Editing a minibinder against a Kribbella DUF222 protein

The target is a DUF222 domain-containing protein from Kribbella.

Target sequence: MVDFEAFDAQLLELADSLEDADDATVAAEVVRMKALAEQIEDERSRELALIRAGKLPELISGPQPGTSPQYWRASTLLAQVISDKGSAADQIAHAERVKAEIGELARQAPPRESRTILRMNSTLKRLIDRRRREIGNDGS

Starting binder: QNEEFEEFIEQLTEMQNAFEDNEELSEFLKKLRAIVKEELAKLGDSPEEEKKLKKKVARFRELILDELDEYLEEDDDFFDDEDEDELDQ

All structures and outcomes here were inferred from computer predictions, and none was measured.

The first design carried E67->R, and predicted binding improved. Binder E67 had no steady partner, and the arginine only grazed target L48. Hydrogen bonds appeared elsewhere, from binder R61 to target S75 and binder E62 to target Y71, so the benefit may have been indirect. This design became the reference, the best so far and the base for further edits.

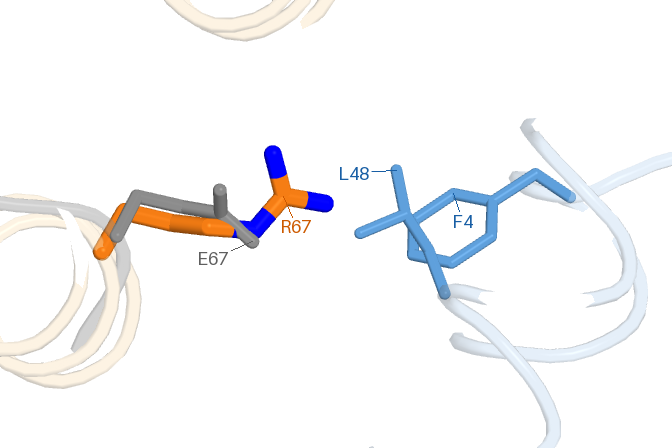
E67->R near target F4 and L48, with the old side chain in gray, the new one in orange and target residues in blue. In every panel, a dashed line is a polar contact in that particular model; the text goes by what most predictions agree on, which may be fewer bonds.

E4->Q + D75->K + D83->A tied with the reference in predicted binding. Binder position 4 still rested against target W72, and position 83 had no steady contact either way. The lysine gave up D75's salt bridge to target R130, suggesting that this link was dispensable. The edits were not kept.

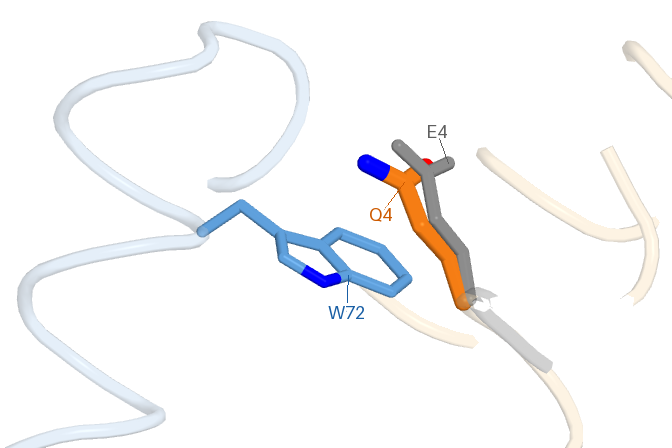
E4->Q beside target W72.

Q1->S + E73->D rendered the binder more potent in the model. Neither residue at binder position 1 held onto the target. E73 had leaned on target R126, and the shorter aspartate added a salt bridge to it, while binder D69 also settled against that arginine. Better charge pairing is a plausible reason, though the edits were not separated. Both were carried forward.

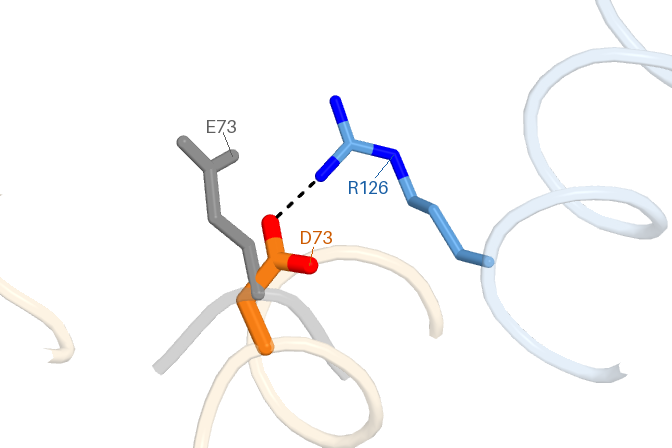
E73->D beside target R126.

With Q11->M + D69->L, predicted binding was far weaker than the reference's, and the model could not place the binder confidently. Binder Q11 had hydrogen-bonded to target T76. D69 had bridged target R119 and R126 and hydrogen-bonded to T123. Hydrophobic side chains can supply none of those bonds, so either edit could have been responsible. Both were dropped.

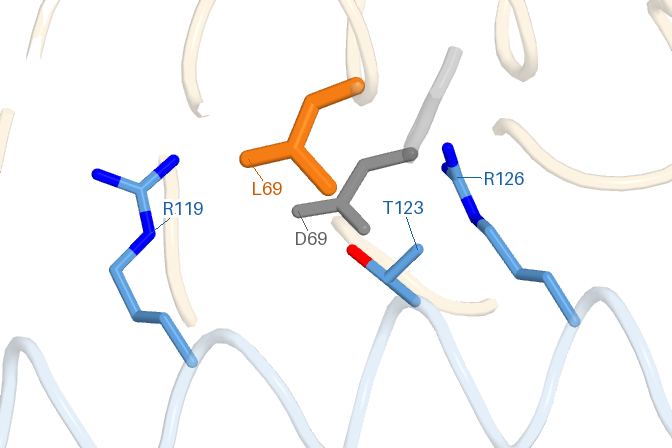
D69->L with target R119, T123 and R126.

The prediction for R61->A + D75->F was a large loss, again without a reliable pose. Binder R61 had lain against target Y71 and S75, which alanine may be too short to reach. D75 had only brushed target R133 and had already tolerated lysine, making position 61 the likelier culprit, although the phenylalanine could not be excluded. The reference stayed.

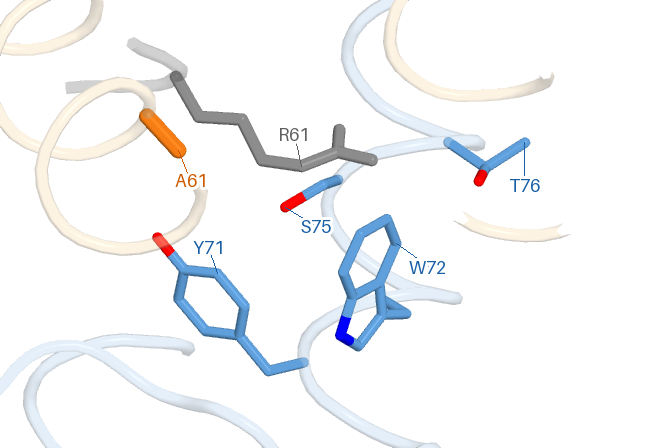
R61->A with target Y71, W72, S75 and T76.

The expected effect of A58->E on affinity was strongly detrimental. Binder A58 had sat against target P65, with a backbone hydrogen bond to target Y71. Glutamate still touched P65, but the bond disappeared and the binder shifted. This spot beside the target's loop probably had too little room for a larger side chain, so alanine was kept.

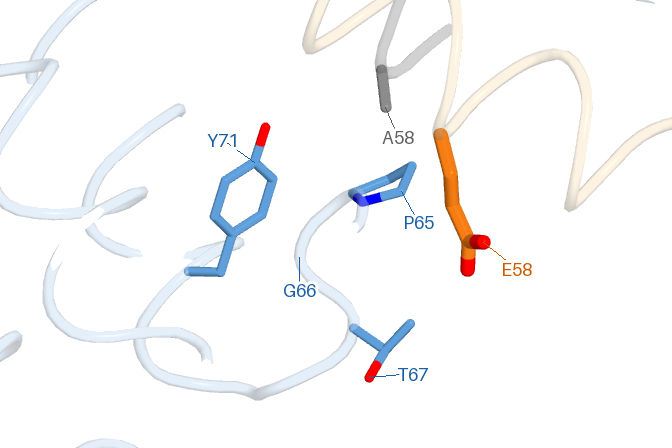
A58->E with target P65, G66, T67 and Y71.

Modelled binding under E62->M + D66->E + D75->Y was badly impaired. Binder E62 and D66 had both formed salt bridges to target R119. Methionine stayed near target P65 and Y71 but carried no charge, and E66 found no steady partner despite keeping its charge. Y75 leaned on target R133, and the pose moved. No single edit could be blamed, and none was retained.

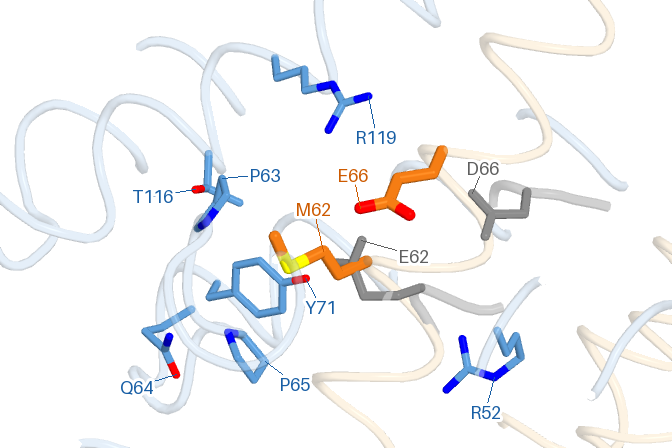
E62->M + D66->E with target residues including P65, Y71, T116 and R119.

Comparing E7->Q + K54->S + R61->N with the reference, the predicted advantage went to the variant. Where binder R61 had simply rested on target Y71 and S75, asparagine hydrogen-bonded to both, as its compact amide is well suited to do. The other edits loosened contacts: Q7 lost E7's hydrogen bond to target T76, and S54 only skimmed target T67 and W72. Binder R59 was also no longer close to the like charge of target R52. N61 is an appealing explanation, but it was not tested alone. This became the reference.

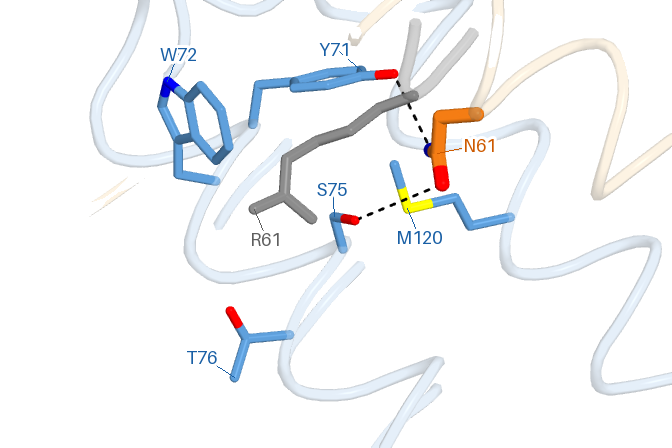
R61->N with target Y71, W72, S75, T76 and M120.

E14->L + L68->R + D76->E made the binder far less potent in the model, leaving its position uncertain. Binder E14 had scarcely reached target S83, and D76 had no steady contact. L68, however, had nestled against target I82 and T123. Putting a long, charged side chain in that largely nonpolar spot was the most likely problem. The edits were discarded.

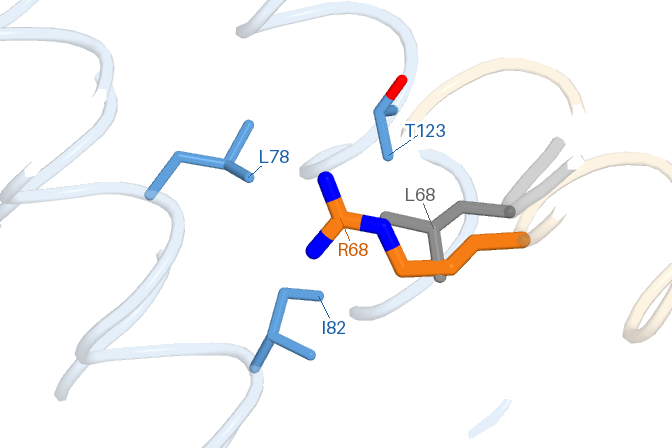
L68->R with target L78, I82 and T123, the variant overlaid on the reference's pose.

For K55->S + A58->L + E62->Y, computed binding fell well below the reference's. Binder position 55 lost its contact with target P65. Leucine at 58 kept P65 and Y71 but lost G66, and tyrosine at 62 exchanged the salt bridge with target R119 for a hydrogen bond to T116. The binder shifted, as it had with A58->E, which fits the idea that position 58 needs to be small without isolating it. The reference was unchanged.

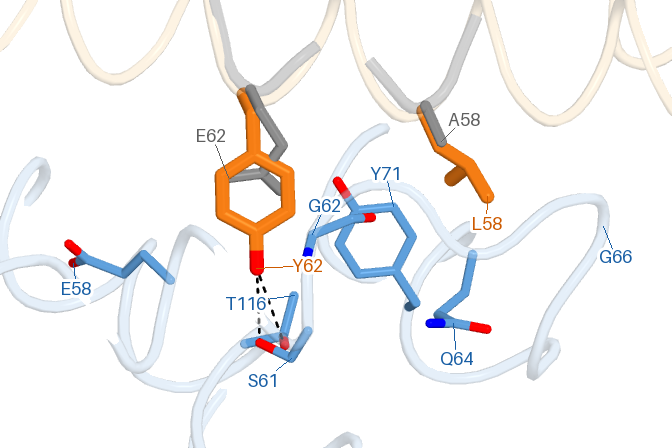
A58->L + E62->Y with target residues including Q64, G66, Y71 and T116.

The predicted result of Q11->Y + K55->Y + D75->Y was a large loss. Binder Y11 lay against target S75 and A79 but lacked glutamine's hydrogen bond to T76. Y55 left target P65 and just grazed D16, while Y75 lost the salt bridge that D75 was then making with target R130. The pose shifted, and binder F5 came away from target W72. The rings may have been too bulky to replace these polar residues, and none was kept.

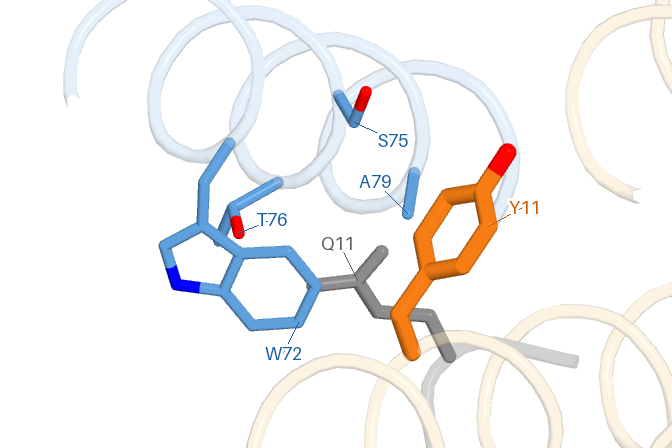
Q11->Y with target W72, S75, T76 and A79.

L65->M + L72->K was expected to be very detrimental to affinity, and no dependable pose emerged. Binder L65 had fitted against target L78, R119 and T123, and L72 against R126 and L127. Methionine is a fairly mild change, whereas lysine would bring a positive charge beside an arginine and a leucine. That makes L72->K the more suspect edit, but both leucines were kept.

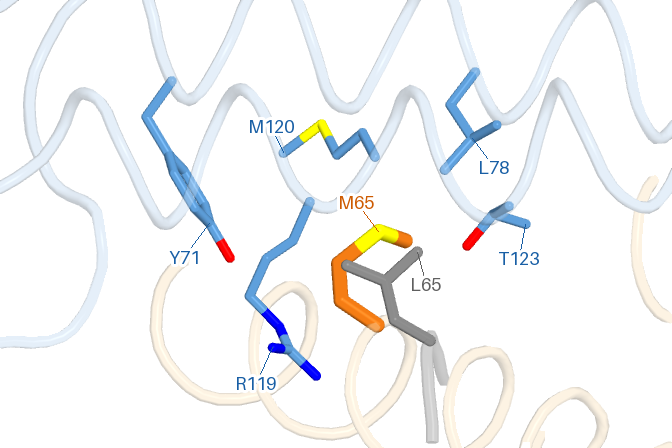
L65->M with target Y71, L78, R119, M120 and T123.

Predicted binding under L65->I + D69->P was severely impaired, with the binder's placement again unresolved. Isoleucine changed the shape of the binder side chain facing target L78. Proline removed D69's links to target R119, T123 and R126, and could also have disrupted the binder's third helix. Either change might explain the result, and both were dropped.

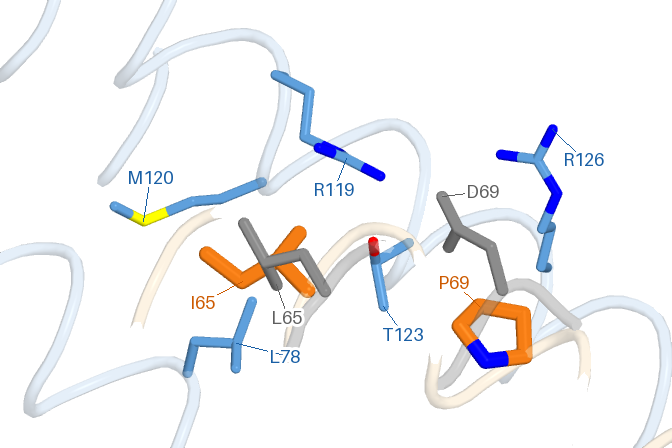
L65->I + D69->P with target L78, R119, M120, T123 and R126, the variant overlaid on the reference's pose.

Between Q11->N and the reference, the model favored the variant. Like glutamine, the binder's new asparagine hydrogen-bonded to target T76 and touched A79. Binder Q7 now also rested against T76, so the shorter amide may have allowed the first helix a snugger fit, though the contacts changed little. This design became the reference.

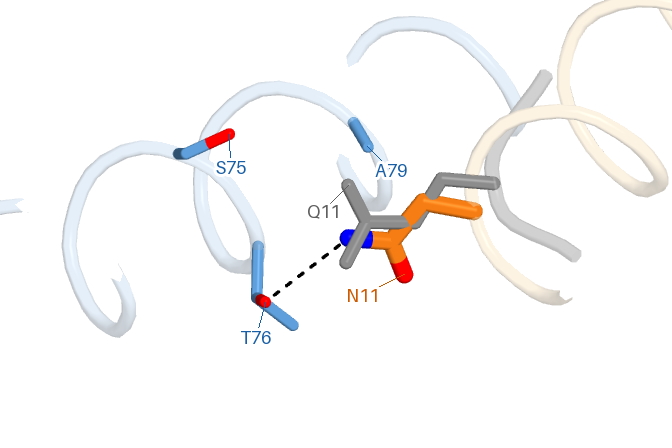
Q11->N with target S75, T76 and A79.

E62->R left the binder neither more nor less potent in the model. Binder E62 had hydrogen-bonded to target Y71 and paired with R119, and arginine replaced both links with a like charge near R119. Binder L65 gained a contact with target M120, but the contacts do not really explain the tie. The earlier losses involving position 62 therefore seem unlikely to have come from losing its charge alone. Glutamate stayed.

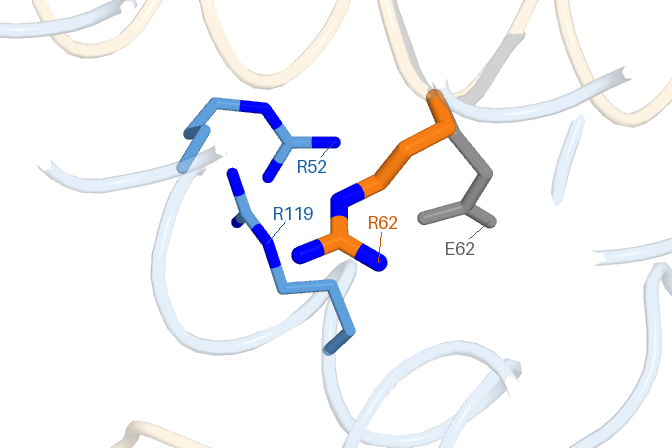
E62->R with target R52 and R119.

With R59->K, predicted binding was on par with the reference's. Binder R59 had touched target P65, while lysine touched target L12 instead, suggesting that either long, basic side chain could serve. The salt bridge from binder D75 to target R130 also vanished, again at no apparent net cost. The edit was not adopted.

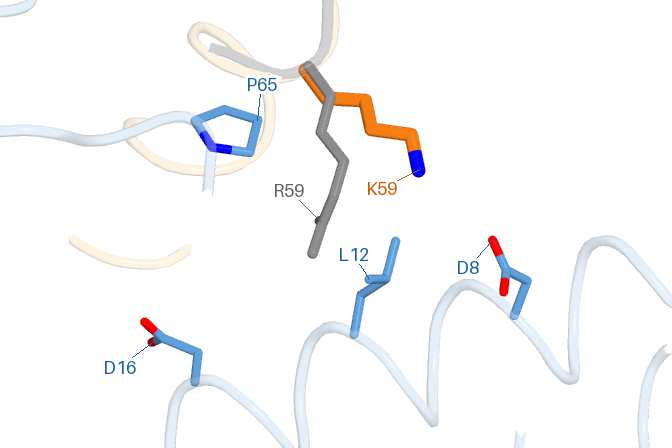
R59->K with target D8, L12, D16 and P65.

The best design overall carried Q1->S + E7->Q + Q11->N + K54->S + R61->N + E67->R + E73->D. Its predicted binding was far better than the starting binder's, and its interface was modelled with confidence.

Final binder: SNEEFEQFIENLTEMQNAFEDNEELSEFLKKLRAIVKEELAKLGDSPEEEKKLSKKVARFNELILDRLDEYLDEDDDFFDDEDEDELDQ

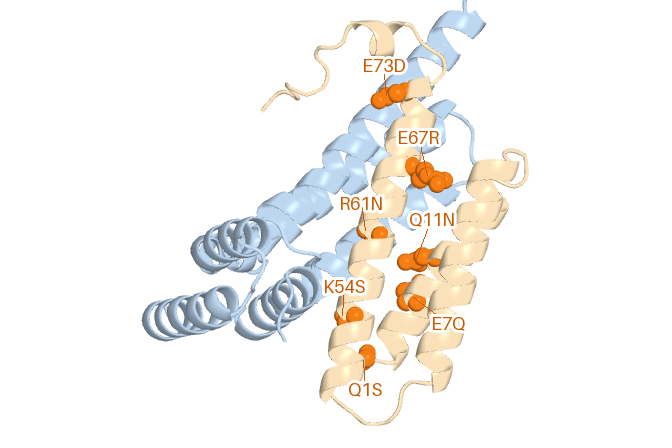
The final complex, with the target in pale blue, the binder in pale orange and side chains that differ from the start as orange spheres.

For this target, the predictions favor a binder whose third helix combines leucines with acidic residues. Binder L65, L68 and L72 covered the surface running from target L78 and I82 to T123 and L127, while D66, D69 and D73 paired with target R119 and R126. Compact amides suited the target's hydroxyl groups, with binder N11 at T76 and N61 at Y71 and S75, and a small alanine at 58 fitted beside the target's P65 loop. In the final model, binder F5, F8 and V57 also met target W72, M15 and F19 met I82, and K51, K52 and K55 paired with the acidic patch at target E13, D16 and E19.

The predictions argue most directly against replacing binder A58 with a larger, charged residue. They also discourage positive charges at 68 and 72, loss of the aspartate at 69 and bulky side chains at 11, although that evidence came from combined edits. Not every salt bridge appeared to matter, since those of binder E62 and D75 could be lost with little predicted effect.